# Antibody Fv variants against arsenate reductase

Target, arsenate reductase from Bacillota: MKETLFIGYPKCSTCQKAYQALENLGIHATYRDITKDNPTKEEIQSWIDQGVSLDKLFNTSGMKYRELNVKEKRQSASQKELIELLASDGMLVKRPIVIQGDTIIVGKKEKEYALLEKA

Starting Fv, numbered sequentially along each chain: VH: QVQLVQSGAEVKKPGASVKVSCKASGYTFSESTMHWVRQAPGQGLEWMGRILPVFGPTKYAPRLQDRVTMTRDTSTSTVYMELSSLRSEDTAVYYCARPFVPVSSSGSYRSYWGQGTTVTVSS VL: DVVMTQSPLSLPVTLGQPASISCKSSQSVQLSDGTSLLNWFQQRPGQSPRRLIYKASSRVSGVPDRFSGSGSGTDFTLKISRVEAEDVGVYYCMQELGGTYTFGQGTRLEIK

A model of the two together, with the target as the first chain:
């Protein structure tokens, strides 16, 4: 039986709907608030090593993304610098993120959730 | 280790309200869906509703929807269930539960139930 | 609303003999991938319920292998291959499809 981790922002309606979708499928995830316990550099690096696209980890529609000119920084920054940026502020990170064993699902992807192991 | 500790027994008159607390310990935040289930004397278990993690939405059993409210206090890791317009048939033991909490990296899930709170509604 | 119907409601059993409890749902509790979201709980006298079986047939870690679950869709069975004194209590099936719970009425198991 694999543990399921849900990384999201509780006030975000997309995250609320995604968590409810997991519960409806009998997938009972531990909730991690991305604004209080944001992903670490080590975690982000691990996800990239497992095949997650660094570009897909940015919350490009978010206010912090615009305020910090992240679009422009991404044009010239190294991968190490971008990982440090993502780790510096959880509001820069795309949410929700669902993790079960080696499976990492970025964004609300109900078809992919349906393939997870039910507990 | 997760523990759910509920408030003490209550005796209420018909028409009053009762608010039962459930404090989670052994983790730093309200990380799982909390359910409330009651059991009247000599009866089976009745699901009352649930509240999703943190500020999550509630969903209530249709029979109780007009009378039940569930809330969270994240600063104290406490969930509340309030039942209004009490009737004698609301006499029961009230449980909070986190039915599916991971307990190890080896992939084990446990159900955690509070010790129960007896609510007696008497005329 | 899904209705869960258990039978029998009272089950006296001789020590060492098998026991079987039926649970039927008014509508399918099965996901499109074939998984039935059906649980079995045990409530010993004076204790809170504990889960024995999930996904109709999967045993929770630490539950003795004399407990087994079977069935799919709408018809489910809990079996105890050899009843022991510690098995006295009330057994509930519970469905969780769609994120809401429905319990069966309970089956009281007693040693006769």
């Amino acid at each position: 039986m694999k543990e399921t981790l849900f990384i999201g922002y509780p006030k975000c309606s997309t995250c609320q709907k995604a968590y409810q979708a997991l519960e409806n499928l009998g997938i009972h995830a531990t909730y991690r608030d991305i604004t209080k316990d944001n992903p670490t550099k080590e975690e982000i690096q691990s996800w990239i090593d497992q095949g997650v696209s660094l570009d897909k980890l940015f919350n490009t529609s978010g206010m912090k993304y615009r305020e910090l000119n992240v679009k422009e920084k991404r044009q010239s920054a190294s991968q190490k610098e971008l990982i440090e940026l993502l780790a510096s502020d959880g509001m820069l990170v795309k949410r929700p993120i669902v993790i079960q064993g080696d499976t990492i699902i970025v964004g609300k992807k109900e078809k992919e959730y349906a393939l997870l192991e039910k507990a | 280790q997760v523990q759910l500790v509920q408030s003490g027994a209550e005796v209420k008159k018909p028409g009053a309200s009762v608010k039962v607390s459930c404090k989670a310990s052994g983790y730093t935040f309200s990380e799982s869906t909390m359910h409330w289930v009651r059991q009247a004397p000599g009866q089976g278990l009745e699901w009352m509703g649930r509240i999703l993690p943190v500020f999550g939405p509630t969903k209530y059993a249709p029979r109780l929807q007009d009378r039940v409210t569930m809330t969270r206090d994240t600063s104290t890791s406490t969930v509340y269930m309030e039942l209004s317009s009490l009737r004698s048939e609301d006499t029961a033991v009230y449980y909070c539960a986190r039915p599916f909490v991971p307990v190890s990296s080896s992939g084990s899930y446990r159900s955690y139930w509070g010790q129960g709170t007896t609510v007696t509604v008497s005329s | 609303d899904v209705v869960m119907t258990q039978s029998p409601l009272s089950l006296p059993v001789t020590l060492g003999q098998p026991a079987s409890i039926s649970c039927k749902s008014s509508q399918s509790v099965q996901l499109s991938d074939g998984t039935s979201l059906l649980n079995w709980f045990q409530q010993r006298p004076g204790q809170s319920p504990r889960r024995l079986i999930y996904k109709a047939s999967s045993r929770v870690s630490g539950v003795p292998d004399r407990f087994s679950g079977s069935g799919s869709g709408t018809d489910f069975t809990l079996k105890i291959s050899r009843v022991e004194a510690e098995d006295v209590g009330v057994y509930y099936c519970m469905q969780e499809l769609g994120g809401t719970y429905t319990f069966g009425q309970g089956t009281r198991l007693e040693i006769k």

All structures and outcomes here are computed predictions, and none has been tested by experiment.

1. Problem: VH Pro57, in CDR-H2, only grazes target Gln16. What does VH Pro57Asp do? Solution: It ranks far lower than the starting design, which remains the baseline (the best design so far). The variant cannot be placed on the target with confidence. Proline may hold the loop in shape, whereas aspartate loosens the backbone and adds a charge.

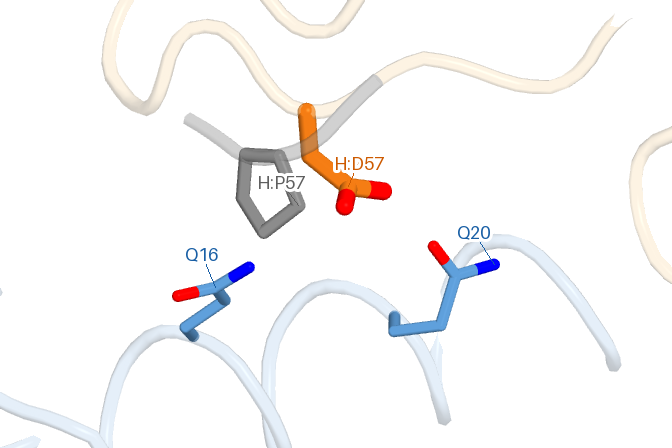
VH Pro57Asp, with the old side chain in gray, the new one in orange, and target Gln16 and Gln20 in blue. Only one of the repeated predictions is pictured each time, with dashes for its possible hydrogen bonds; a bond that most other predictions lack is treated as absent in the text.

2. Problem: VH Ser105, in CDR-H3, has no lasting contact with the target. How does VH Ser105Lys fare? Solution: The ranking is essentially unchanged, and the baseline keeps serine. Lysine finds no regular partner either, so its flexible side chain probably stays in solvent.

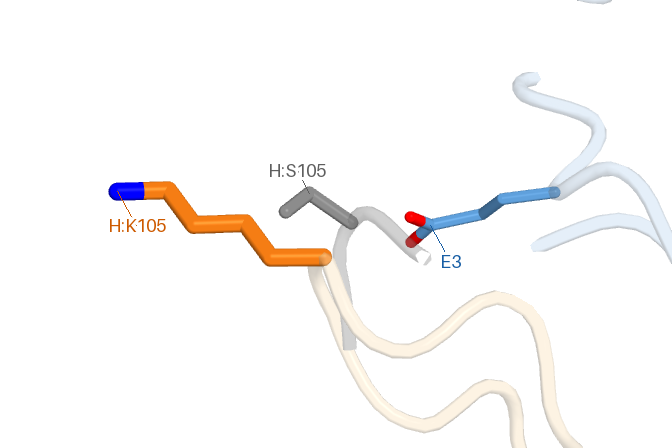
VH Ser105Lys, shown with target Glu3.

3. Problem: VL Glu96, in CDR-L3, forms a hydrogen bond with target His28. What follows from VL Glu96Gln? Solution: The replacement is computed to be strongly unfavorable, and no reliable binding arrangement emerges. Glutamine has nearly the same shape and can still form hydrogen bonds, which suggests that the histidine needs a charged carboxylate as its partner.

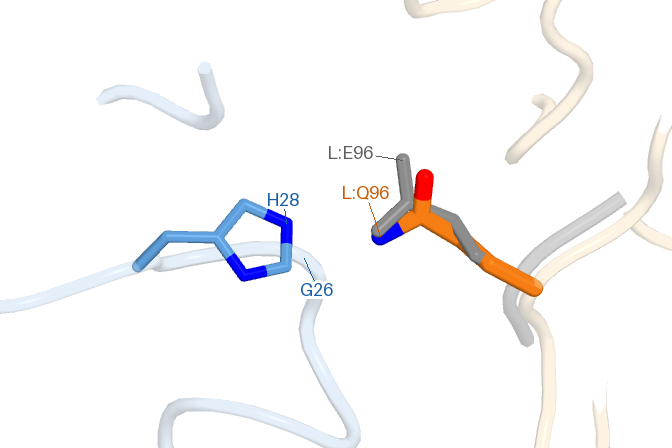
VL Glu96Gln, overlaid on the baseline pose with target Gly26 and His28.

4. Problem: VL Glu96Asn puts a shorter amide in place of the same partner of target His28. How does it compare with the baseline? Solution: It also ranks far lower, so glutamate stays. The variant's position on the target is uncertain. Asparagine gives up reach as well as charge, but the lost charge is the likelier explanation because both amides share it.

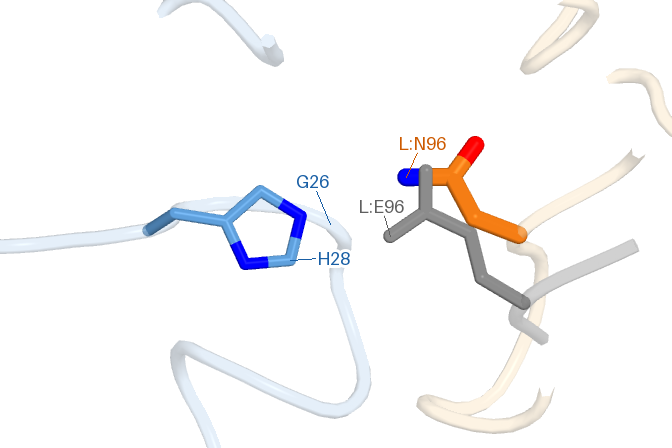
VL Glu96Asn, shown with target Gly26 and His28.

5. Problem: VH Thr33, in CDR-H1, lightly touches target Tyr19 and Glu23. What is the effect of VH Thr33Glu? Solution: This step is computed to be highly unfavorable. The model settles on no dependable complex, plausibly because the longer, acidic side chain is repelled by target Glu23.

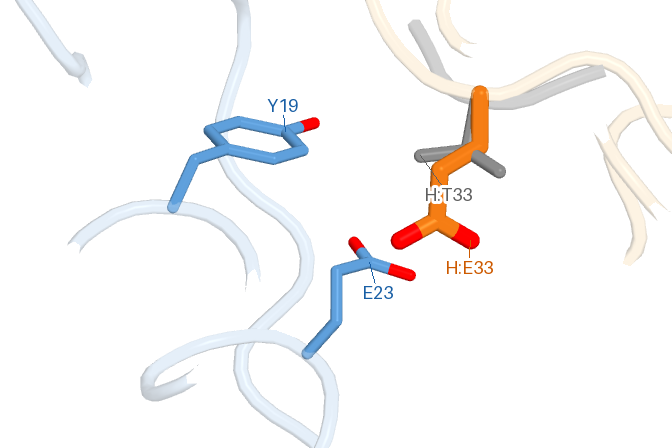
VH Thr33Glu, overlaid on the baseline pose with target Tyr19 and Glu23.

6. Problem: VH Ser105Asp places an acid at the CDR-H3 position where serine has no regular target partner. Where does it rank? Solution: It ranks lower than the baseline, and its docking is uncertain. Since lysine is tolerated here, the sign of the charge probably matters more than size, with nearby target Glu3 a possible source of repulsion.

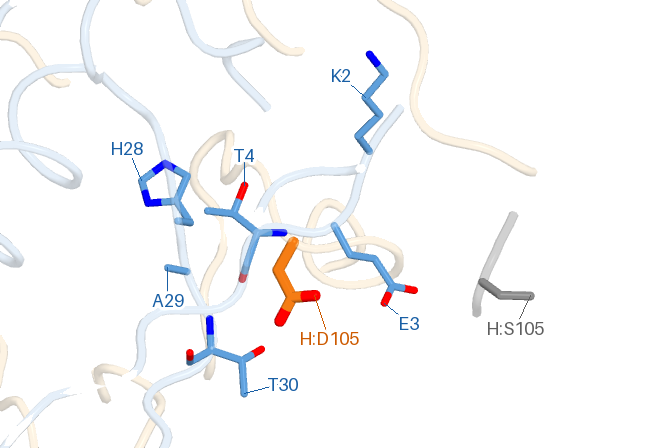
VH Ser105Asp, overlaid on the baseline pose with target residues including Lys2, Glu3 and His28.

7. Problem: VL Gly99, in CDR-L3, brushes target Glu23 and Asn24. What happens with VL Gly99Asn? Solution: The replacement is computed to be unfavorable and is not kept. No trustworthy pose results. The loop may need a backbone conformation that suits glycine, or there may be little room for a side chain.

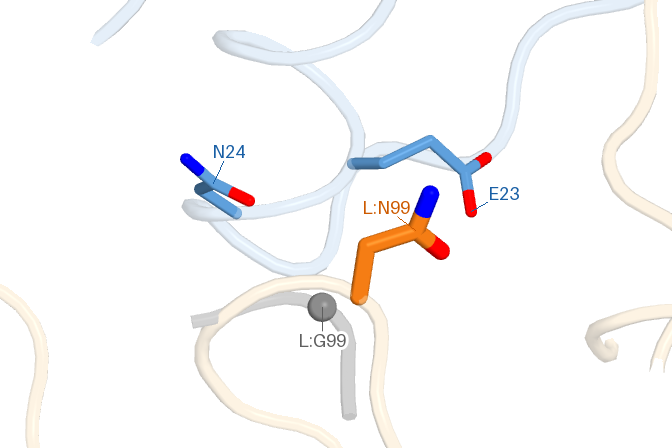
VL Gly99Asn, overlaid on the baseline pose with target Glu23 and Asn24.

8. Problem: VH Pro102, in CDR-H3, makes glancing contact with target Glu3. How does the design respond to VH Pro102Tyr? Solution: It ranks much lower, and the model cannot position it reliably. Tyrosine may crowd the target's N-terminal segment, while the loss of proline could relax the loop.

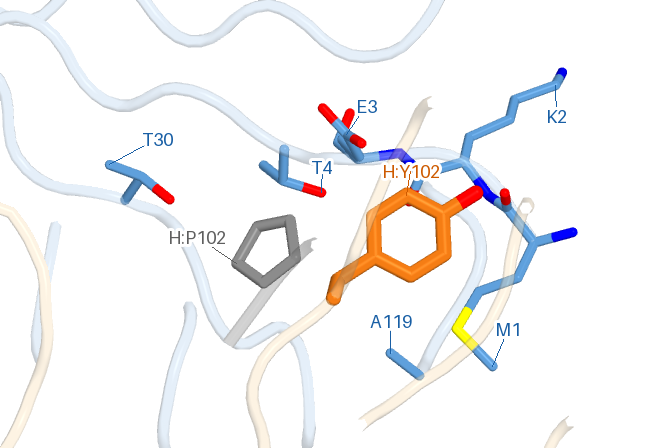
VH Pro102Tyr, overlaid on the baseline pose with target residues including Met1, Lys2 and Glu3.

9. Problem: VH Leu52, in CDR-H2, rests against Tyr19 and Gln20 on a target helix. What does VH Leu52Asp do? Solution: The computed effect is strongly unfavorable, leaving the starting design as the baseline. No convincing complex is predicted. The aromatic ring and neighboring glutamine probably need a nonpolar partner, and a short, charged aspartate would be costly to bury there.

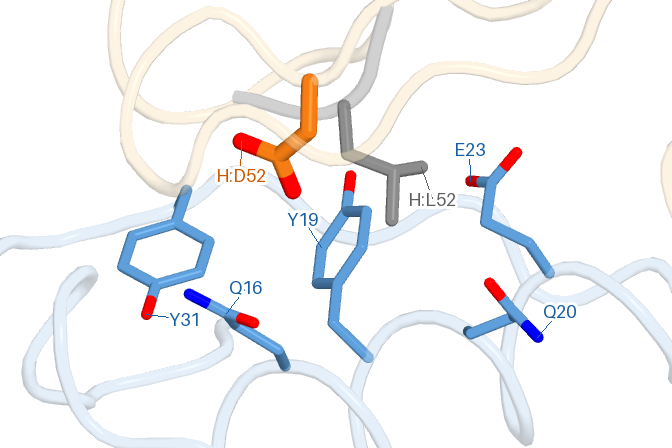
VH Leu52Asp, overlaid on the baseline pose with target residues including Tyr19, Gln20 and Glu23.

10. Problem: VH Ser30, in CDR-H1, makes no consistent target contact. How does VH Ser30Thr fare? Solution: It ranks far higher and becomes the baseline. Threonine itself only skims target Tyr31, but CDR-H2 contacts rearrange. VH Phe55 leaves target Lys11 and gains packing against Gln16 and Gln20, VH Pro57 settles against target Gln20, and VH Pro53 loses its packing with target Tyr19 and Tyr31. The added methyl group may act indirectly by changing how the neighboring loop meets the helix, since its own contact hardly explains so large a gain.

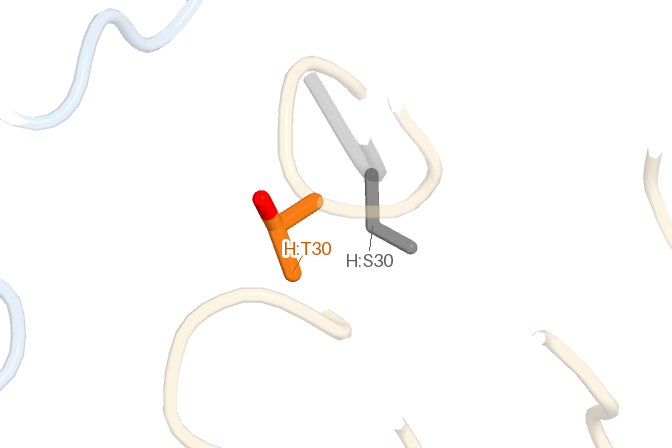
VH Ser30Thr, with no target residue close enough to be drawn.

11. Problem: VL Leu31, in CDR-L1, lies against target Leu25 and Lys118. What comes of adding VL Leu31Ile to the new baseline? Solution: The replacement is computed to be very unfavorable, and the binding mode becomes uncertain. Both side chains are nonpolar and equal in size, so shape is the likely cause: isoleucine branches nearer the backbone and may fit this patch poorly.

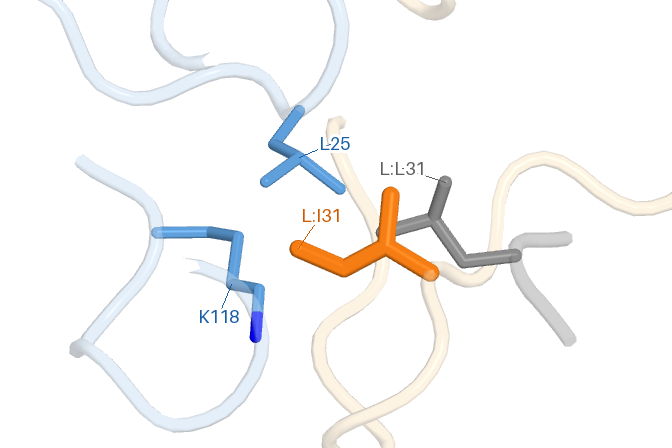
VL Leu31Ile, overlaid on the baseline pose with target Leu25 and Lys118.

12. Problem: VH Val103, in CDR-H3, just reaches target Glu3. Where does VH Val103Ala rank? Solution: Far lower than the baseline, with no well-defined placement on the target. So faint a contact does not account for the drop. Valine's branched bulk may instead support the conformation of the loop.

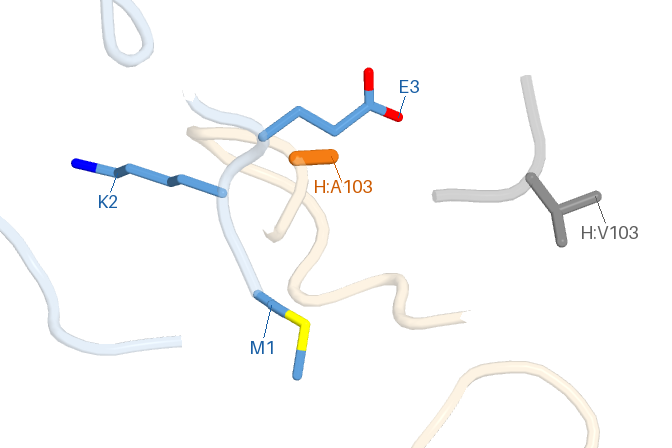
VH Val103Ala, overlaid on the baseline pose with target Met1, Lys2 and Glu3.

13. Problem: In the baseline, VH Lys59 of CDR-H2 donates a hydrogen bond to target Asn24. What is the effect of VH Lys59Ser? Solution: It is computed to be highly unfavorable, so lysine stays. Serine keeps no regular contact with the target, and the Fv shifts. VH Phe55 and Pro57 lose their packing against target Gln20, and VL Tyr54 loses a hydrogen bond to target Glu117. Lysine's long reach appears to anchor the wider interface.

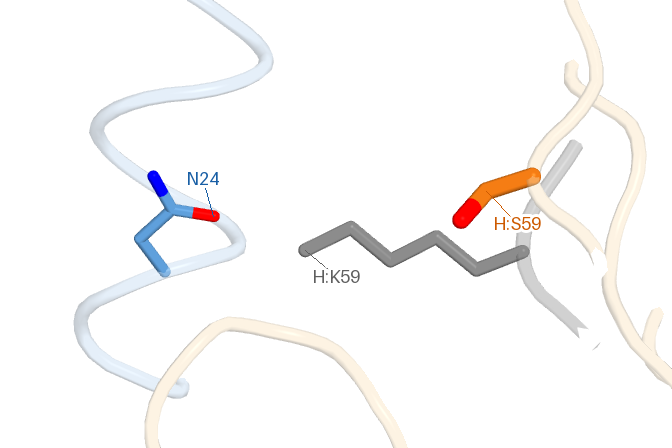
VH Lys59Ser, shown with target Asn24.

14. Problem: VH Leu52Ile changes the branching of the side chain that meets target Tyr19 and Gln20. How does it compare with the baseline? Solution: It ranks higher and is carried forward. Isoleucine packs against the same two residues. Elsewhere, VL Gly98 regains a backbone hydrogen bond with target Asn24 seen in the starting design, while VL Tyr54 loses its bond to target Glu117 and VL Val60 its packing against target Met1. Together with the aspartate result, this suggests that the position needs nonpolar bulk, and that isoleucine's shape seats the Fv better.

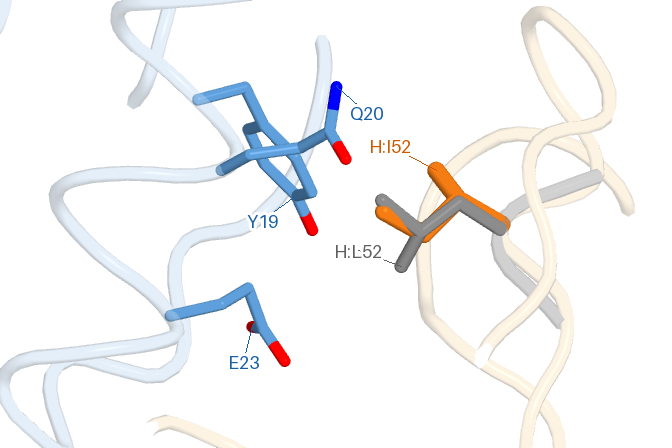
VH Leu52Ile, shown with target Tyr19, Gln20 and Glu23.

The best design overall carries VH Ser30Thr and VH Leu52Ile. It ranks far higher than the start, and its interface is predicted with confidence.

Final Fv: VH: QVQLVQSGAEVKKPGASVKVSCKASGYTFTESTMHWVRQAPGQGLEWMGRIIPVFGPTKYAPRLQDRVTMTRDTSTSTVYMELSSLRSEDTAVYYCARPFVPVSSSGSYRSYWGQGTTVTVSS VL: DVVMTQSPLSLPVTLGQPASISCKSSQSVQLSDGTSLLNWFQQRPGQSPRRLIYKASSRVSGVPDRFSGSGSGTDFTLKISRVEAEDVGVYYCMQELGGTYTFGQGTRLEIK

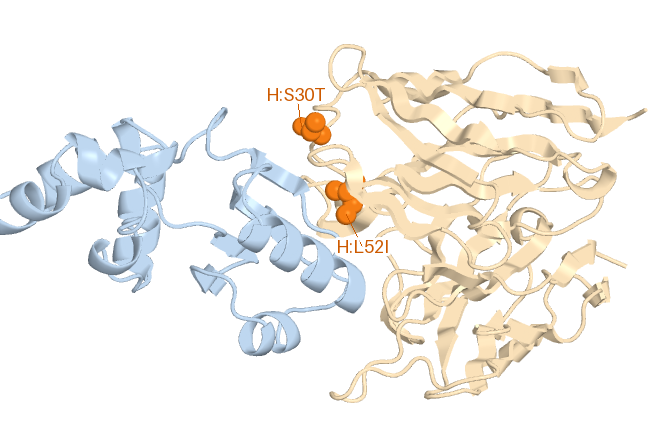
The whole final complex, with the target in pale blue, the Fv in pale orange, and the changed side chains VH Thr30 and Ile52 as orange spheres.

The predictions favor a binder that covers target Gln16, Tyr19 and Gln20 with nonpolar side chains, here VH Ile52, Phe55 and Pro57, while VH Val54 meets target Pro10 and Tyr31. Polar anchors accompany this patch: a long donor at VH Lys59 for target Asn24, a carboxylate at VL Glu96 for target His28, and backbone hydrogen bonds from VH Glu31 to target Tyr31 and from VL Gly98 to target Asn24. Threonine is favored over serine at VH position 30, probably for indirect reasons.

The modelled interface also takes in both ends of the target chain. VL Leu31 and Leu37 lie against target Lys118, which forms a salt bridge with VL Asp33, and VL Lys55 pairs with target Glu117. The aromatic VH Tyr109 and VL Tyr54 cover target Met1 and Ala119. Of these binder positions, only VL 31 is varied, and it prefers leucine to isoleucine.

The predictions disfavor acidic replacements at VH positions 33, 52, 57 and 105, neutral amides at VL 96, and shortening VH Lys59 to serine. They also favor keeping VH Pro57, Pro102 and Val103 and VL Gly99, which may shape their loops even where contact with the target is light.